The target was a Sphingomonadales protein annotated as a ferredoxin, or possibly one domain of it: MKHCIDLCHDCHRVCLETLAHCLSLGGKHAEAGHINALLDCITTCSACVDLMTRNSPIHAQMCATCAEACRRCAESCEAMDDPQCRRCAEVCRACEASCREMGALAHHHA

The starting design was a minibinder of 79 residues in three helices: PNKIILRAYEKAIEMRFREIEYLLYFKENDKERIEELIEELEELIKLMKKRLGDSGYAKEFIERAEKRIAEIKEILKKN

Computed backbone of the complex, before any changes:
Amino acid sequence: MKHCIDLCHDCHRVCLETLAHCLSLGGKHAEAGHINALLDCITTCSACVDLMTRNSPIHAQMCATCAEACRRCAESCEAMDDPQCRRCAEVCRACEASCREMGALAHHHA
Amino acid sequence: PNKIILRAYEKAIEMRFREIEYLLYFKENDKERIEELIEELEELIKLMKKRLGDSGYAKEFIERAEKRIAEIKEILKKN
């Protein structure tokens, strides 16, 4: 599903931008829990893009993991009163939904 | 938590070096953008030093990053 790949690409990029933004703001924006949620989302979205692009037989499992990372990242960003974090949350929610659907729909035959 | 914050700074700094390397390889005279990225790198390093202090791994990473910045500045002088 090319749409899911595009959403993971966008989410990866926005989470990286948000990571640097939050480190610069400091305080609650740079607390380990929030930063870890961003890092998890960055890592899993990058993996999802790679696996989906080459139609790896394990991409559905990675998409399920990525959906959870995006959910946690969106929740963490939603707790911030900050325009960049708000945008990140929106992108993460879209990515979560698409990755959840991909994880539920795709079963690869051996 | 220091490992999480260390990883975050590494990621933010490495991404900027990657963009600079791309610009140096593919884009002639995009000096203004490279200088902008160098300023961002210098600020990130300052914040990293303040947050992580005398961490052995952080210190080593910072020293390499500062050396890479100096090398990039020399390349820009020659162009």

The site was a mostly helical surface of the target, with a hydrophobic patch formed by L16, L19, A20, L23, A32, I35 and L39, and the charged R13 and E17 at one end. Binder helix 1 lay along this patch, presenting I4, I5, R7, A8, Y9, K11 and M15. From helix 2, binder L47 rested against target S24, and binder R51 formed a hydrogen bond to the backbone of target A30. All structures and effects on binding described here were computed, so they are plausible estimates rather than measurements.

Each mutant was made from, and compared with, the best design up to that point, called the reference.

Once A8S/L47F was introduced, the design became a far weaker binder in the prediction. Binder A8 had sat against target L19 and L23, and binder L47 against target S24, but the mutant could not be placed reliably on the target. A hydroxyl among leucines may have been costly, as may a bulky ring at position 47, and the two effects could not be separated. The starting design remained the reference.

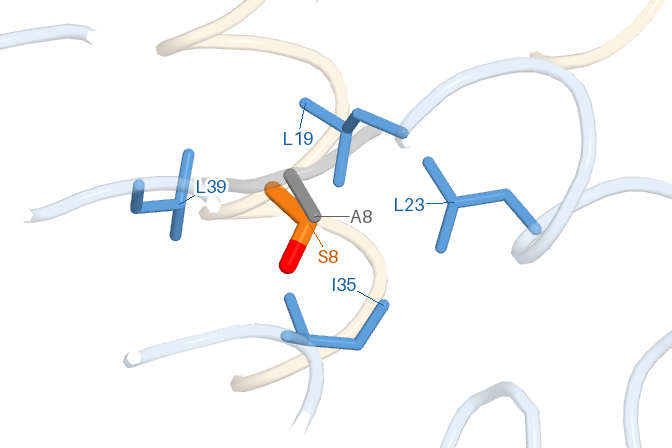
Binder A8S beside target L19, L23, I35 and L39, with the old side chain in gray, the new one in orange and target residues in blue. These views use one predicted model apiece and draw its polar contacts as dashes; the text follows the consensus of the predictions, so the two can differ.

Introducing A8G/M15F raised predicted binding. Without its methyl group, binder position 8 only grazed target L19, L23, I35 and L39, while F15 took over methionine's contact with target L16. Binder I5 also reached target A32, and binder K11 reached target L39. Glycine may have let the helix settle closer, and the ring may have offered a broader hydrophobic face, but neither could be credited alone. This mutant became the reference.

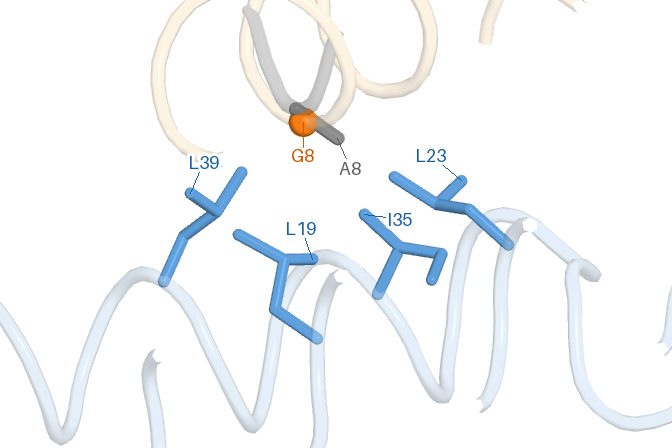
Binder A8G with target L19, L23, I35 and L39.

With L47K made, modelled binding improved. Where leucine had simply leaned on target S24, lysine donated a hydrogen bond to that residue's backbone, a suitable job for a long side chain with an amino tip. Elsewhere, target E17 gained packing from binder F15 and a salt bridge from binder R16, although the like-charged binder E19 also came near it. The benefit may therefore have included a small adjustment of the whole interface. L47K was carried forward.

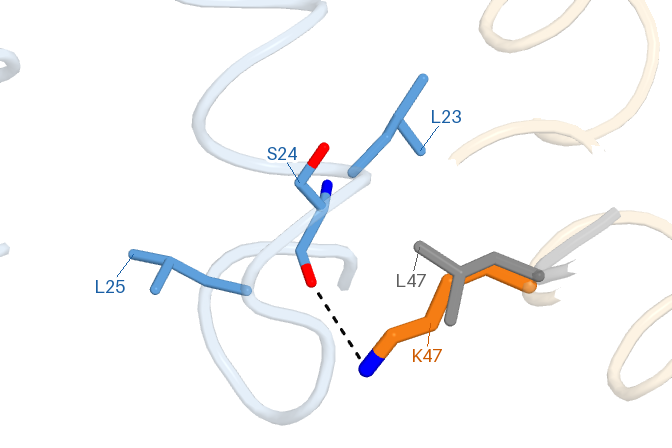
Binder L47K with target L23, S24 and L25.

The binder was next given A12W/F15I, and the computed outcome was a steep decline. Binder A12 had fitted against target L19 and A20, and binder F15 against target L16 and E17, whereas the mutant had no dependable binding arrangement. Tryptophan was probably too large for a space that held a methyl group, though losing the ring at position 15 could also have contributed. Neither substitution was kept.

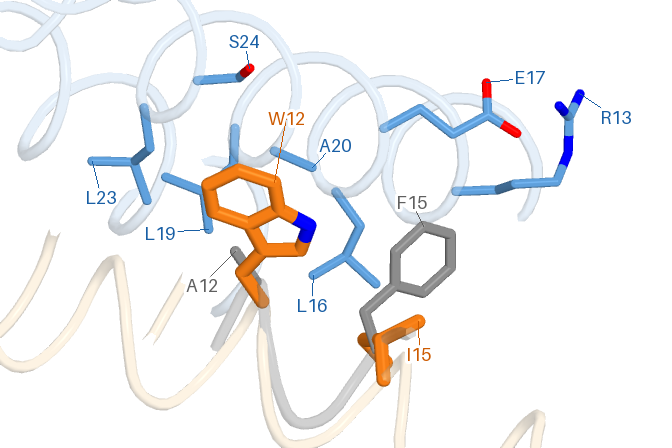
Binder A12W/F15I with target residues including L16, E17, L19 and A20.

When the binder took on E32D, its predicted engagement with the target was essentially preserved. This position on binder helix 2 made no lasting contact with the target as either glutamate or aspartate, so shortening the side chain while keeping its charge presumably disturbed little. The reference stayed as it was.

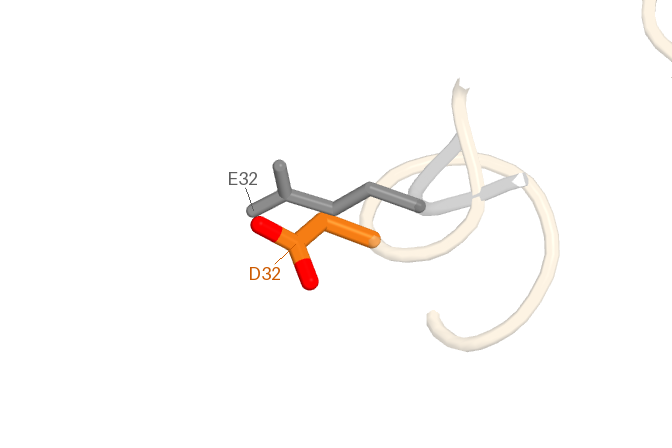
Binder E32D, with no target residue near enough to be drawn.

As far as modelled binding went, A12F was strongly detrimental. The new ring touched target L16 and A20, but alanine's contact with target L19 was gone, and binder F15 no longer lay against target E17. Extra hydrophobic bulk appeared to wedge the surfaces out of their fit, suggesting that binder position 12 was useful because it was small. The reference kept alanine.

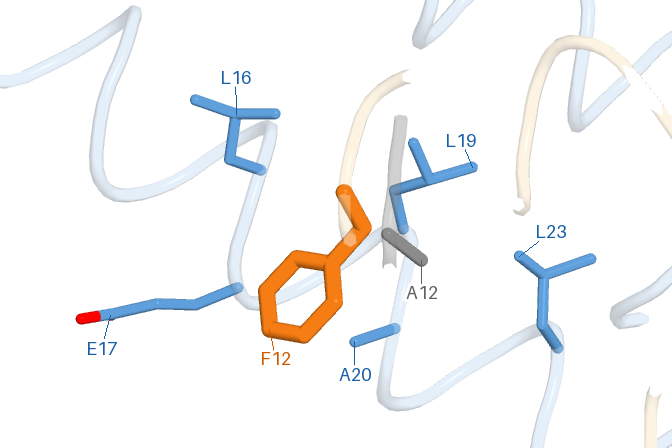
Binder A12F with target L16, E17, L19, A20 and L23.

Once F15G/E19Q was in place, the design was predicted to be a weaker binder. Glycine gave up the ring's packing against target L16 and E17. Glutamine at binder position 19 removed a negative charge from beside target E17, but the salt bridge from binder R16 disappeared too. Any relief from repulsion seemed insufficient to cover these losses, and the pair was set aside.

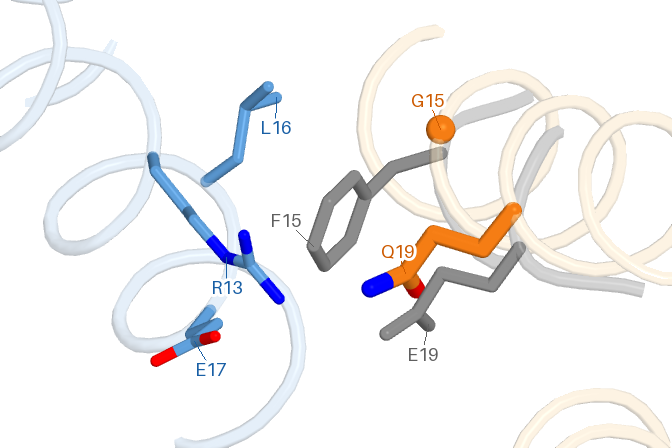
Binder F15G/E19Q with target R13, L16 and E17.

Introducing L44A left expected binding roughly intact. On binder helix 2, leucine had touched target L23 and S24, and alanine held neither contact. Target E17 also lost both its salt bridge with binder R16 and its unfavorable proximity to binder E19, changes that may have offset each other. The packing of binder L44 thus looked dispensable, but with no gain from trimming it, the reference retained leucine.

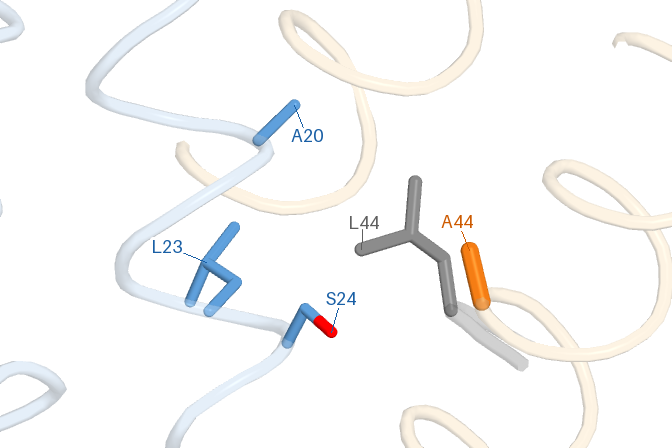
Binder L44A with target A20, L23 and S24.

With I5V/Y9E made, predicted binding was severely compromised. Binder I5 had covered target A32 and I35, and binder Y9 had lain against target L23. No trustworthy placement emerged for the mutant. Putting a carboxylate beside a leucine in place of an aromatic ring was a plausible cause, though the shorter valine may have loosened the packing as well. The reference was unchanged.

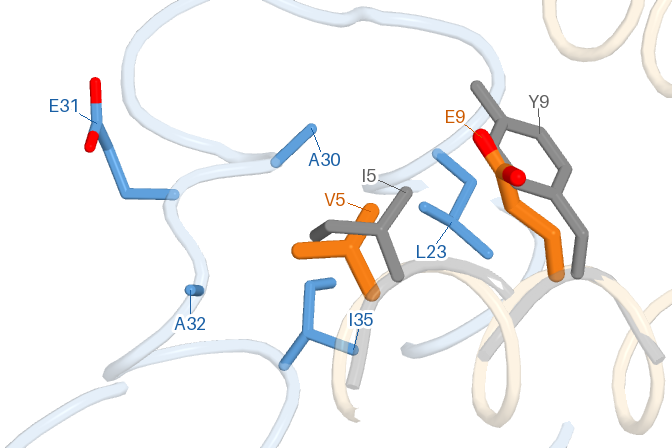
Binder I5V/Y9E laid onto the reference pose, with target L23, A30, E31, A32 and I35.

A single change, F15K, was made, and the outcome was a large decline in computed binding. The ring's contacts with target L16 and E17 gave way to a complex too uncertain to interpret. Lysine might have seemed a natural partner for target E17, but this position apparently had more need of a nonpolar surface to cover target L16. Phenylalanine stayed.

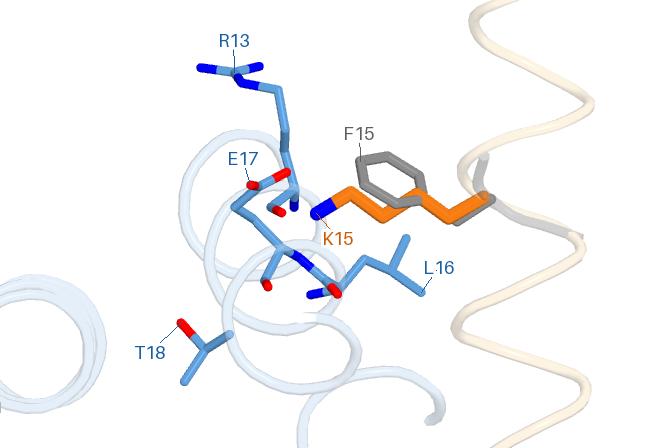
Binder F15K laid onto the reference pose, with target R13, L16, E17 and T18.

When the binder took on R7L/G8L, its modelled engagement was greatly impaired. Binder R7 had rested on target L39, with G8 just skimming the hydrophobic patch, and the mutant found no well-defined position on the target. Although leucine matched the patch chemically, there was probably no room for it at position 8. A cost from replacing the arginine could not be excluded, and both substitutions were dropped.

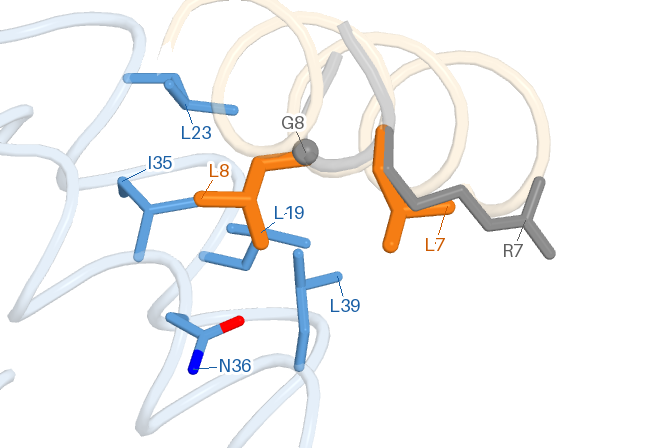
Binder R7L/G8L laid onto the reference pose, with target L19, L23, I35, N36 and L39.

For predicted binding, F15G on its own was detrimental. The packing against target L16 and E17 vanished, and a new contact between binder L44 and target A20 did not make up for it. Removing the ring was therefore enough to cause a decline like that of F15G/E19Q, perhaps aided by glycine's tendency to loosen a helix. The reference again kept F15.

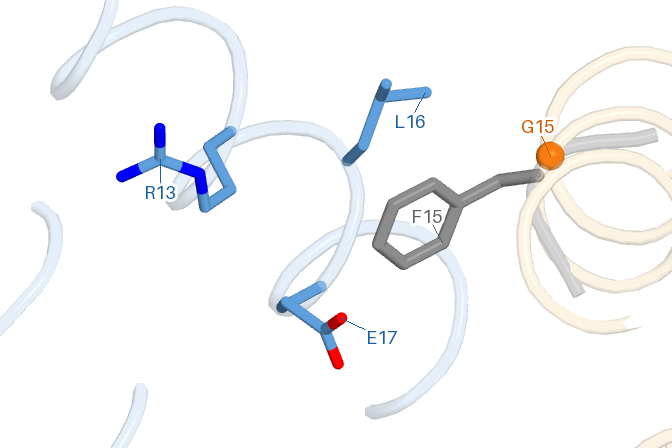
Binder F15G with target R13, L16 and E17.

Once G8E was introduced, the design became a much weaker binder by computation. Glutamate did touch target L19 and L39, but the binder now sat on the target in a different way. Burying a charge among hydrophobic residues is expensive, and the original arrangement probably could not accommodate either the charge or the added volume. Glycine was retained.

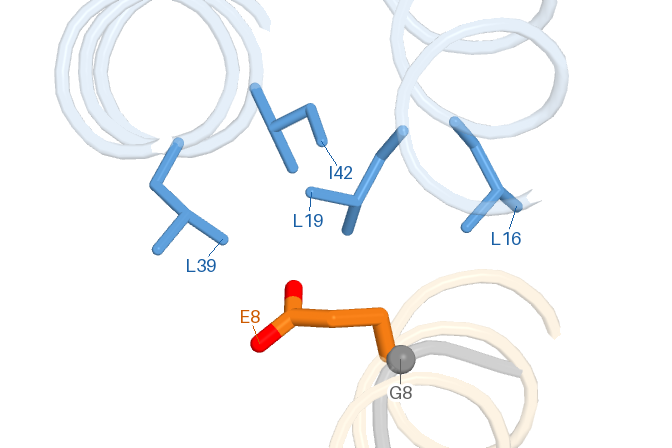
Binder G8E, with the reference laid onto the mutant's pose, beside target L16, L19, L39 and I42.

Introducing G8A/F15H sharply lowered predicted binding. The restored alanine met target L19, L23 and L39, while histidine held target L16 but not E17. Meanwhile binder I5 parted from target A32, binder A12 from target L19, and binder R16 from target E17. A methyl group may have propped the helix away from the surface, so that local contacts were gained at the expense of others, but the more polar histidine could also have been responsible. The mutant was not adopted.

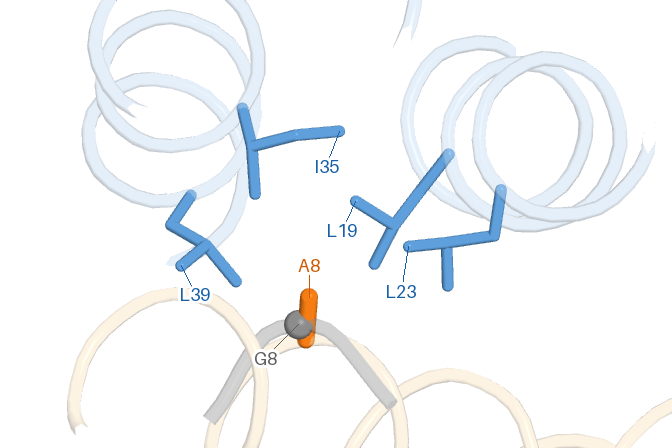
Binder G8A with target L19, L23, I35 and L39.

With A12R/R18L made, modelled binding was badly compromised. Binder A12 had nestled against target L19 and A20, while binder R18 had only brushed target L16, and no credible complex was found for the mutant. A long, charged side chain at position 12 was the likelier cause, in keeping with the results for tryptophan and phenylalanine there, although R18L may have played a part. Neither substitution was carried forward.

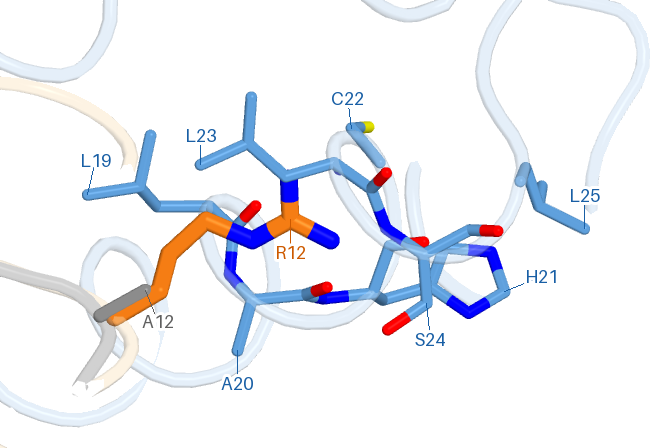
Binder A12R laid onto the reference pose, with target residues including L19, A20, L23 and S24.

The binder was then given R16F/E43T, and the outcome for expected binding was an improvement. Binder position 16 exchanged its salt bridge to target E17 for packing on target A20, whose small side chain plausibly left room for a ring. Binder E19 no longer sat near target E17 and instead formed a salt bridge with target R13, while binder K47 lost its hydrogen bond to target S24. Binder position 43 had only glancing contact with target S24 before and after. The contacts pointed toward R16F, but it was not tested alone, and both substitutions entered the reference.

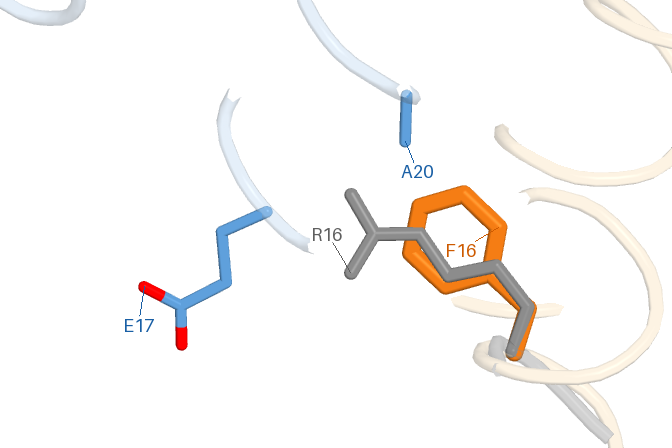
Binder R16F with target E17 and A20.

When the binder took on I69V/K78V, its predicted engagement stayed about the same. Both positions lay on binder helix 3 and had no persistent contact with the target before or after, which probably explained the lack of effect. The reference did not change.

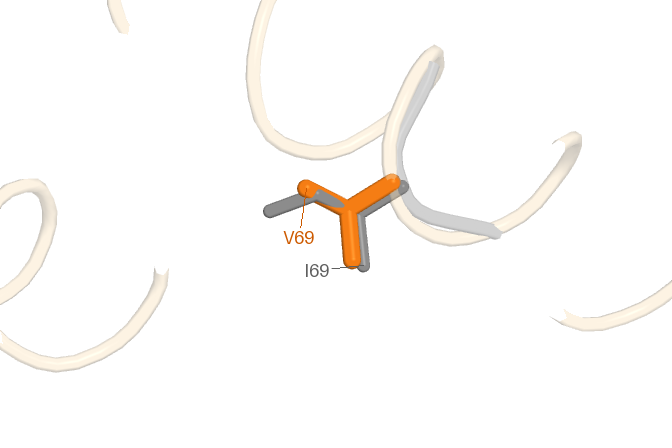
Binder I69V, with no target residue near enough to be drawn.

The best design overall carried A8G/M15F/R16F/E43T/L47K, had a confidently modelled interface, and was predicted to bind far better than the starting design: PNKIILRGYEKAIEFFFREIEYLLYFKENDKERIEELIEELETLIKKMKKRLGDSGYAKEFIERAEKRIAEIKEILKKN

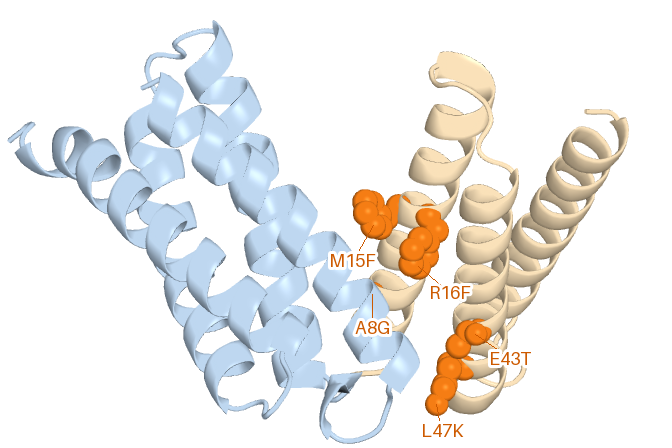
The whole final complex, with the target in pale blue, the binder in pale orange and the side chains that differ from the start as orange spheres.

Taken together, the predictions favored a binder whose first helix lay close along the target's hydrophobic patch, with small residues in the middle and larger ones around them. At one end, binder I4 and I5 covered target A32 and I35, and the long side chains of binder R7 and K11 rested on target L39. Binder Y9 lay against target L23. In the middle, glycine at binder position 8 and alanine at position 12 appeared to leave room for the target's own side chains. At the other end, the favored design had phenylalanines at positions 15 and 16, over target L16 and A20 respectively, and a glutamate at position 19 paired with target R13.

Helix 2 seemed to play a supporting role. Binder R51 bonded to the backbone of target A30 in both the starting and final designs, and lysine was preferred to leucine at binder position 47, although its hydrogen bond did not persist. Trimming binder L44, or changing positions away from the interface, made little difference. The predictions argued mainly against bulk or charge at binder positions 8 and 12, against giving up the nonpolar ring at position 15, and, less certainly, against an acid at position 9 or a shorter side chain at position 5.